Researcher: The target is a DUF2690 domain-containing protein from Phytohabitans suffuscus.

Target sequence: MGVRSRTASGIAALALAAGLLAVPSPANAAAGCYGSGNPIMLSCNGREPTSYGCDADAVTLVEVDYWGTVALRYSRACHAAWARWTNHSPSGVVATVRIEGSANTYETHTAGYGYEVKWTRMVSFSQYVRACLLKKAPTGDIYKECTPYR

Starting minibinder: MTDAEFEANARIVARAPADDPAALQRLFALINALRRRLIRGGRSDGPAFDRADERTFRLLERFFRAPPRERRELFREFRQVREEFRRLLAQ

In silico complex, binder last:
């Protein structure tokens, strides 16, 4: 309705926006898996980083170039890491993205479209971890490039 | 964890037996709530935070492996770590 009355909405919106500046939604979304839940989760192993708000404080520890950028992502809040791969090309890449920990390994497969971004589930940062991309050659051989362990 | 939830959990922990494994898990949740506030407030870049965080990790590893006879000691150490984070947050 295009009525020009400032139905308190302007002031109410400001007050609501100010109240919401405490970021209650991000705080709820960032409940995390490490030390949260019922029963309490003691690690984020096997969990999606975005579903548990772990991407909110994520940093890249190290990366390598191999058919795109393979990044080792780390959330201190979640005490967890995962692999993220970014295709900077319009050409698709069929590959496996993998997070390798000394005790846990998770992987996902690219869809194969250009400019694709793909990431794995998390491993606890209570182990040495690295991010990898695996590419299958026409011969069937598997070639693998990984970040250093962190 | 809201402030009210934090205080309620703290009361439960204070009343629990010193070797209760459920209380140890709840104490870890309290510690992590303080850690997360410091991290998200941009106050996790100092050596005091690093020391407290490393100790938390080592204690959690011990908790997974500890026989029941070690639980009383672990409870005491987790309480010390909680107070370390509380002091950091109060600064």
């Amino acid at each position: 309705m295009g009525v020009r009355s400032r139905t308190a909405s302007g002031i109410a919106a400001l007050a609501l926006a100010a109240g919401l500046l405490a970021v209650p939604s991000p705080a709820n979304a960032a409940a995390g898996c490490y030390g949260s839940g019922n029963p309490i989760m003691l690690s984020c192993n096997g969990r999606e980083p975005t579903s548990y708000g772990c991407d909110a404080d994520a940093v890249t520890l190290v990366e390598v170039d191999y058919w795109g950028t393979v990044a080792l992502r780390y959330s201190r809040a979640c005490h967890a890491a995962w692999a993220r791969w970014t295709n900077h090309s319009p050409s698709g890449v069929v590959a496996t993205v993998r997070i390798e920990g000394s005790a846990n390994t998770y992987e996902t497969h690219t869809a194969g479209y250009g400019y694709e971004v793909k990431w794995t589930r998390m491993v606890s940062f209570s182990q040495y971890v690295r991010a990898c991309l695996l590419k299958k050659a026409p011969t069937g051989d598997i070639y693998k490039e990984c970040t250093p362990y962190r | 964890m809201t402030d009210a939830e934090f205080e309620a959990n703290a009361r439960i922990v204070a009343r629990a037996p010193a070797d209760d494994p459920a209380a140890l898990q709840r104490l870890f949740a309290l510690i992590n709530a303080l850690r997360r506030r410091l991290i998200r407030g941009g106050r996790s870049d100092g050596p005091a935070f690093d020391r407290a965080d490393e100790r938390t990790f080592r204690l959690l590893e011990r908790f997974f492996r500890a026989p029941p006879r070690e639980r009383r000691e672990l409870f005491r150490e987790f309480r010390q770590v909680r107070e370390e984070f509380r002091r950091l947050l109060a600064q």

Modeller: All structures and outcomes here are computed predictions, so experiments might show something different.

Researcher: What happens with proline in place of the binder's Phe28?

Modeller: Predicted affinity is lower. Phe28, in helix 2, rests against the target's Tyr34, Gly35 and Leu42, while the variant has no reliable placement. Proline removes the aromatic ring and probably disturbs the helix too.

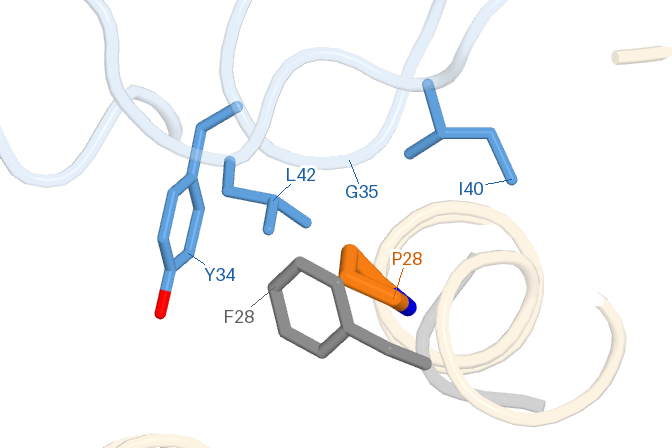
Proline in place of Phe28, overlaid on the baseline near Tyr34, Gly35 and Leu42, with the old side chain gray, the new one orange and target residues blue. Here and below, any dashes link polar atoms that lie close in one sampled model; the discussion ignores those that don't recur across predictions.

Researcher: And asparagine in place of Gln25, with lysine in place of Arg40, both in helix 2?

Modeller: The design ranks lower. Gln25 only grazes the target's Ile40, and binder Arg40 lies against target Ala30. Both substitutions are conservative, yet the pose becomes uncertain, and the contacts don't reveal why.

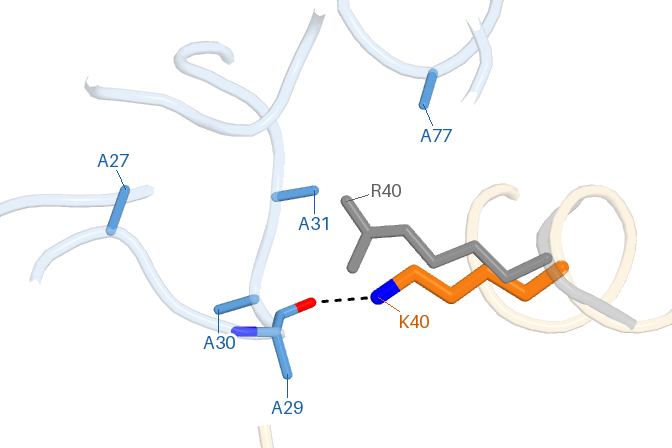
Lysine in place of Arg40, near target Ala27, Ala30 and Ala77.

Researcher: What about arginine in place of Gln25 and glutamine in place of Arg36?

Modeller: The modelled interaction gets stronger, and this becomes the baseline. Arg25 hydrogen-bonds to the backbone of target Ile40 and touches Leu42. Arg36 bonds to the target backbone at Ala30, whereas Gln36 does so at Ala77. The pose shifts, costing binder Asp53 its salt bridge with target Arg76. Long polar side chains seem suited to these loops, though either substitution could be responsible.

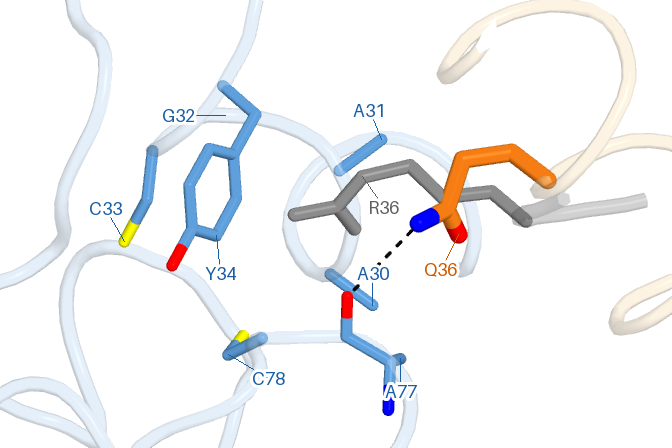
Glutamine in place of Arg36, near target Ala30, Ala31 and Ala77.

Researcher: How does serine in place of Arg40 fare alongside tyrosine in place of Leu60?

Modeller: Predicted affinity is far lower, with no dependable pose. In the baseline, Arg40 bonds to the target backbone at Ala27 and Asn28, and Leu60, in helix 3, meets target Leu42. Serine may be too short, tyrosine too bulky, or both.

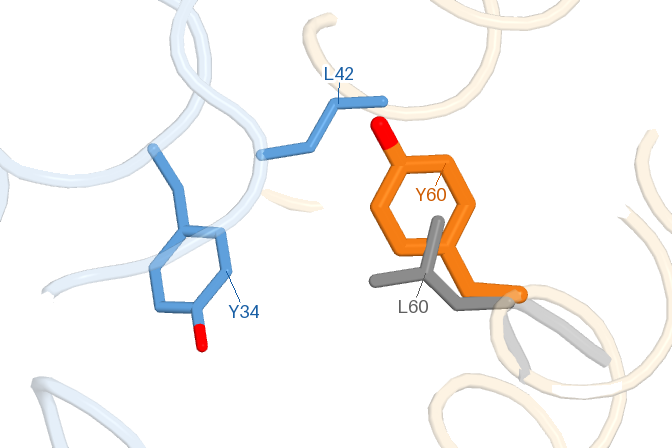
Tyrosine in place of Leu60, overlaid on the baseline near target Tyr34 and Leu42.

Researcher: Suppose glutamate goes in place of Arg26 and isoleucine in place of Phe28?

Modeller: The modelled interaction gets weaker. Arg26 leans on target Ile40, which glutamate hardly reaches. Isoleucine keeps the contact with target Leu42 but loses Tyr34, hinting that a hydrophobic side chain needs the ring's reach to span both. Either loss could matter.

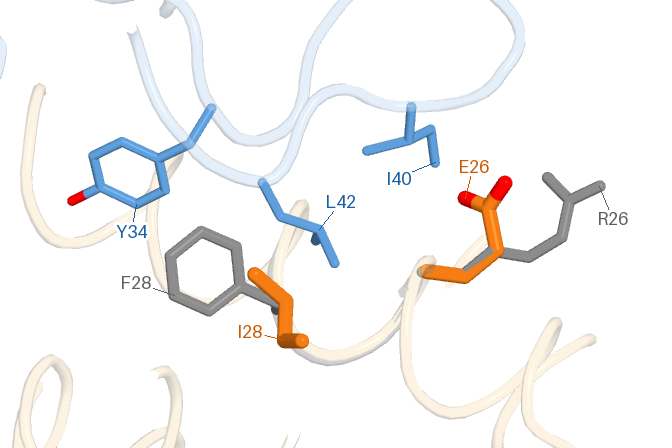
Isoleucine in place of Phe28 and glutamate in place of Arg26, with the old binder overlaid, near target Tyr34, Ile40 and Leu42.

Researcher: What does tyrosine in place of Phe57 do, paired with serine in place of Arg40?

Modeller: That design ranks far lower and cannot be placed with confidence. Phe57, in helix 3, sits against the target's Tyr34 and His79, where an added hydroxyl may not fit. But serine again removes the side chain that bonds to the target backbone, so tyrosine's effect is unclear.

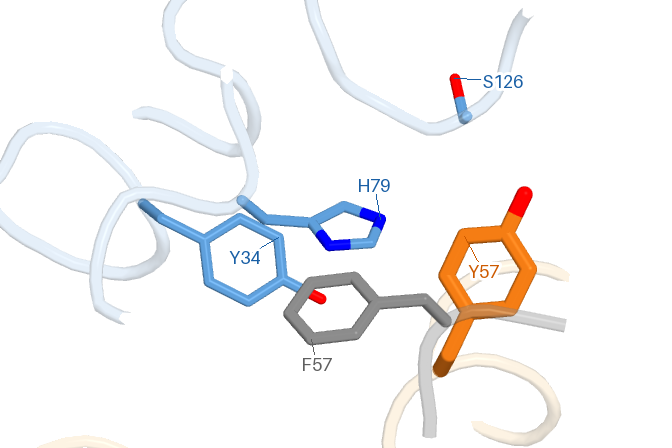
Tyrosine in place of Phe57, near target Tyr34, His79 and Ser126.

Researcher: And leucine in place of Thr56?

Modeller: Predicted affinity is essentially unchanged, and the baseline stays. Neither side chain makes lasting contact with the target from this helix 3 position, so the extra hydrophobic surface presumably goes unused.

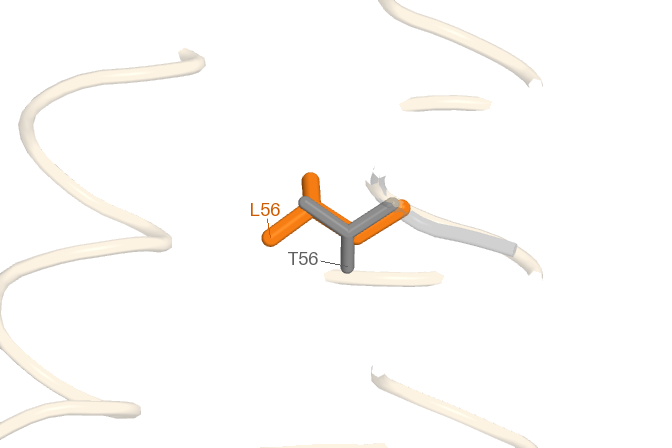
Leucine in place of Thr56, with the old binder overlaid and no target residue close enough to draw.

Researcher: How about valine in place of Leu60?

Modeller: It ranks higher and is carried forward. Valine keeps leucine's contact with target Leu42, and binder Ile39 gains one with target Arg76. The smaller hydrophobic side chain may let the helices settle closer, though the contacts don't establish that.

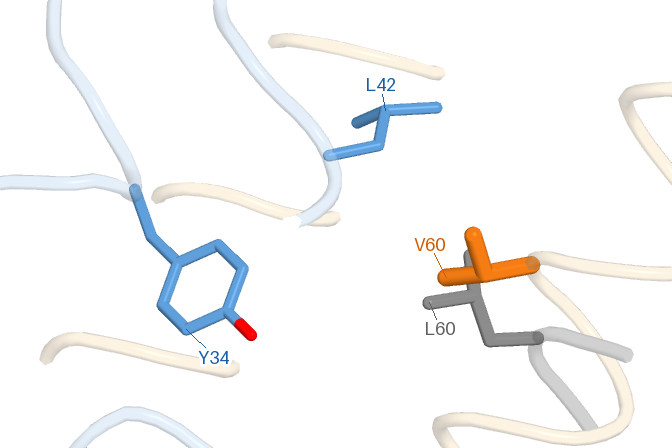
Valine in place of Leu60, near target Tyr34 and Leu42.

Researcher: What follows from glutamate in place of Gln36 and leucine in place of Phe57?

Modeller: The modelled interaction gets much weaker, leaving the pose unresolved. Gln36 bonds to the backbone of target Ala77, and glutamate cannot donate a hydrogen bond as an amide can. Leucine also removes the ring lying against target Tyr34 and His79, so the cause is ambiguous.

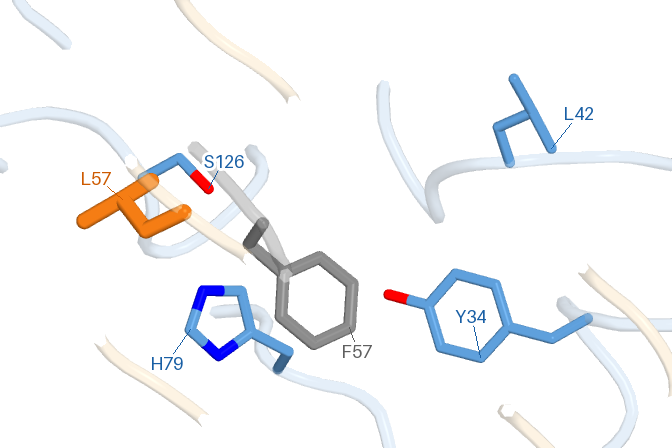
Leucine in place of Phe57, overlaid on the baseline near target Tyr34, His79 and Ser126.

Researcher: And serine in place of Arg25, with glutamate in place of Phe28?

Modeller: Predicted affinity is much lower, and no clear pose emerges. Arg25 reaches the target's Pro39, Leu42 and Ile40 backbone, while Phe28 covers target Tyr34 and Leu42. Serine probably falls short, and glutamate would bring charge into a hydrophobic patch.

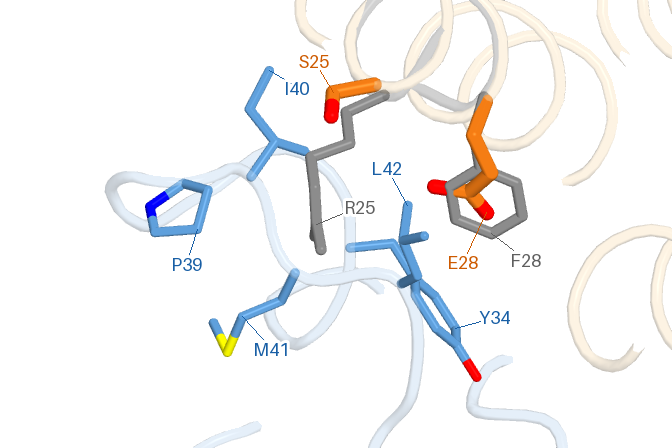
Serine in place of Arg25 and glutamate in place of Phe28, overlaid on the baseline near target Tyr34, Pro39, Ile40 and Leu42.

Researcher: What about leucine in place of Asn32?

Modeller: The ranking is far lower, with no trustworthy placement. Asn32, in helix 2, lies against target Tyr34 and, in the starting design, also bonds to its backbone. Leucine is similar in shape but nonpolar, which suggests the amide matters.

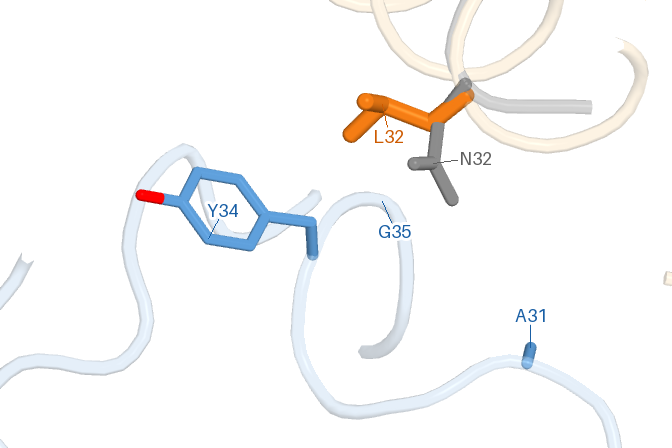
Leucine in place of Asn32, near target Ala31, Tyr34 and Gly35.

Researcher: And serine in place of Ile39?

Modeller: Here the modelled interaction gets far weaker. Ile39, late in helix 2, nestles against the target's Arg76 and Ala77, whereas the variant's pose is uncertain. Serine likely offers too little nonpolar surface for alanine and the arginine's hydrocarbon stem.

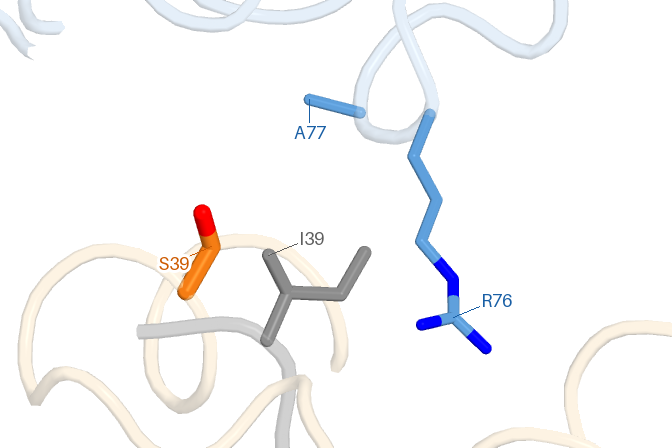
Serine in place of Ile39, near target Arg76 and Ala77.

Researcher: How does tyrosine in place of Phe28 do with glutamine in place of Arg40?

Modeller: It ranks much lower and lacks a reliable pose. Arg40 now only brushes target Asn28, while Phe28 presses against target Tyr34 and Leu42. That makes the added hydroxyl the likelier cause, though this trial doesn't isolate it.

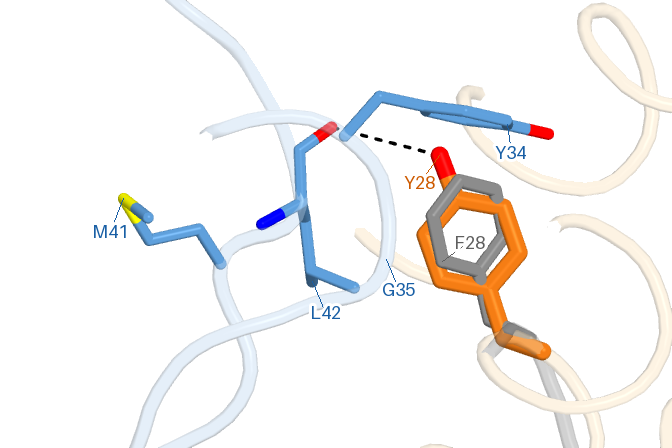
Tyrosine in place of Phe28, near target Tyr34, Gly35 and Leu42.

Researcher: What happens with threonine in place of Phe57 and glutamate in place of Phe64?

Modeller: Predicted affinity is far higher, making this the baseline. Phe57 lies against target Tyr34 and His79; threonine instead hydrogen-bonds to His79, on a strand, and touches Ser126. Glu64, in helix 3, keeps phenylalanine's contact with target Leu42. Binder Asn32 regains its bond to the Tyr34 backbone, and binder Phe28 and Ala29 meet target Gly35 and Ile40 respectively. Shedding the rings may let helix 2 seat better, but the substitutions can't be credited separately.

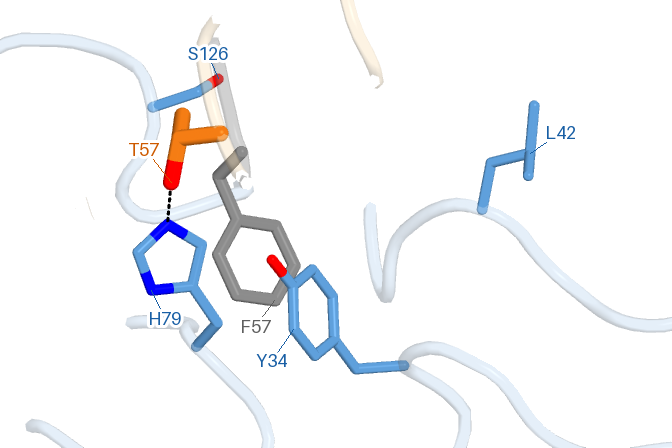
Threonine in place of Phe57, near target Tyr34, His79 and Ser126.

Researcher: And valine in place of Ser44, with threonine in place of Glu61?

Modeller: The ranking holds about level, so neither is kept. Ser44, in the loop after helix 2, bonds through its backbone to target Arg76; valine rests against that arginine instead. Thr61 gives up glutamate's hydrogen bond to target Ser126, and binder Asp45 loses its salt bridge with Arg76. These polar contacts may be dispensable, or the new packing may compensate.

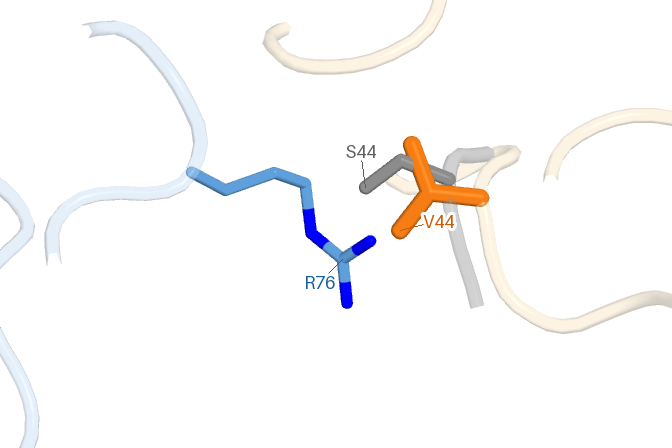
Valine in place of Ser44, near target Arg76.

Researcher: What about methionine in place of Arg26 and tyrosine in place of Phe28?

Modeller: The modelled interaction becomes much weaker, without a dependable pose. Arg26 scarcely reaches target Ile40, but Phe28 fits against target Tyr34, Gly35 and Leu42. Tyrosine has now fared poorly with different partners, suggesting that this pocket doesn't accommodate a hydroxyl.

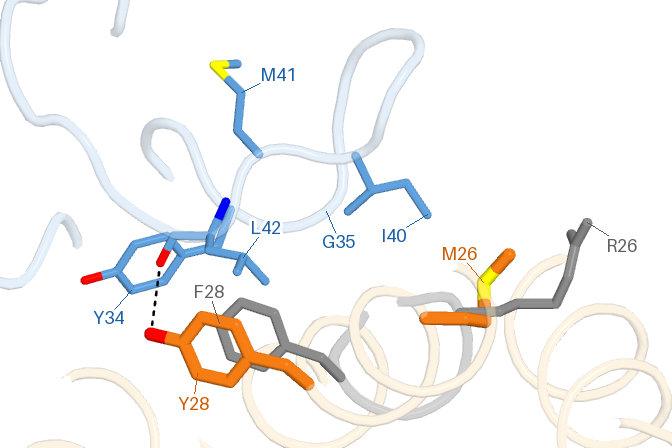
Tyrosine in place of Phe28 and methionine in place of Arg26, near target Tyr34, Gly35, Ile40 and Leu42.

Researcher: And aspartate in place of Asn32, with arginine in place of Gln36?

Modeller: Predicted affinity is far lower, and the placement is unclear. Asn32 and Gln36 bond to the target backbone at Tyr34 and Ala77 respectively. Aspartate loses the amide's hydrogen-bond donor, and arginine, although present at the start, may be too long for the shifted pose.

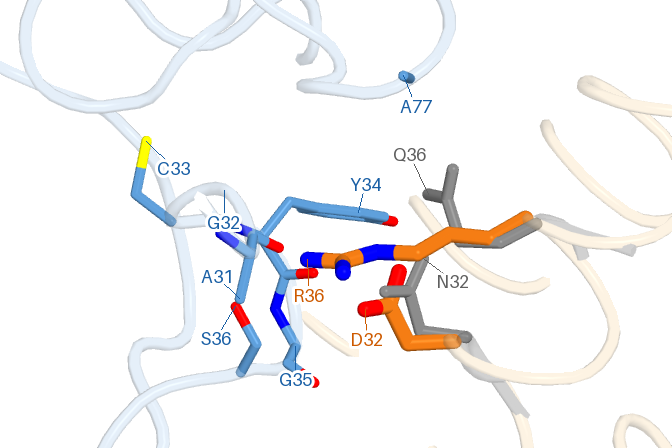
Aspartate in place of Asn32 and arginine in place of Gln36, overlaid on the baseline near target Tyr34, Gly35 and Ala77.

Researcher: Which design is best overall?

Modeller: The baseline carrying Arg25, Gln36, Thr57, Val60 and Glu64. It ranks far higher than the start and has a confidently predicted interface.

Its sequence: MTDAEFEANARIVARAPADDPAALRRLFALINALRQRLIRGGRSDGPAFDRADERTTRLVERFERAPPRERRELFREFRQVREEFRRLLAQ

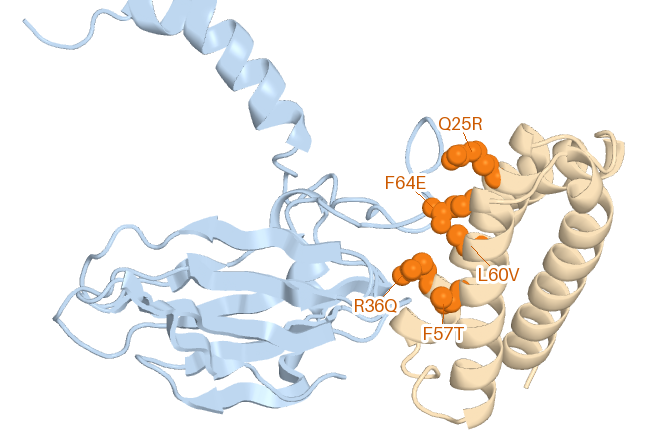
The final complex, with the target pale blue, the binder pale orange and side chains that differ from the start as orange spheres.

Researcher: What does this target want from a binder?

Modeller: The predictions favor a helix that combines hydrophobic packing with hydrogen bonds to the backbone of the target's loops. Binder Phe28 covers target Tyr34, Gly35 and Leu42, while binder Ile39 supplies nonpolar surface for target Arg76. Arginines at binder positions 25 and 35 and neutral amides at 32 and 36 bond to the backbone. Binder Asp45 and Asp50 pair with Arg76, though the Asp45 bridge seems expendable.

On helix 3, they favor less bulk: valine at 60, and threonine at 57, facing target His79, together with glutamate at 64.

They disfavor leucine at 32, serine at 39 and proline at 28. With less certainty, since those substitutions come in pairs, they also argue against other replacements for Phe28, acids at 32 or 36, and shortening Arg25 or Arg40.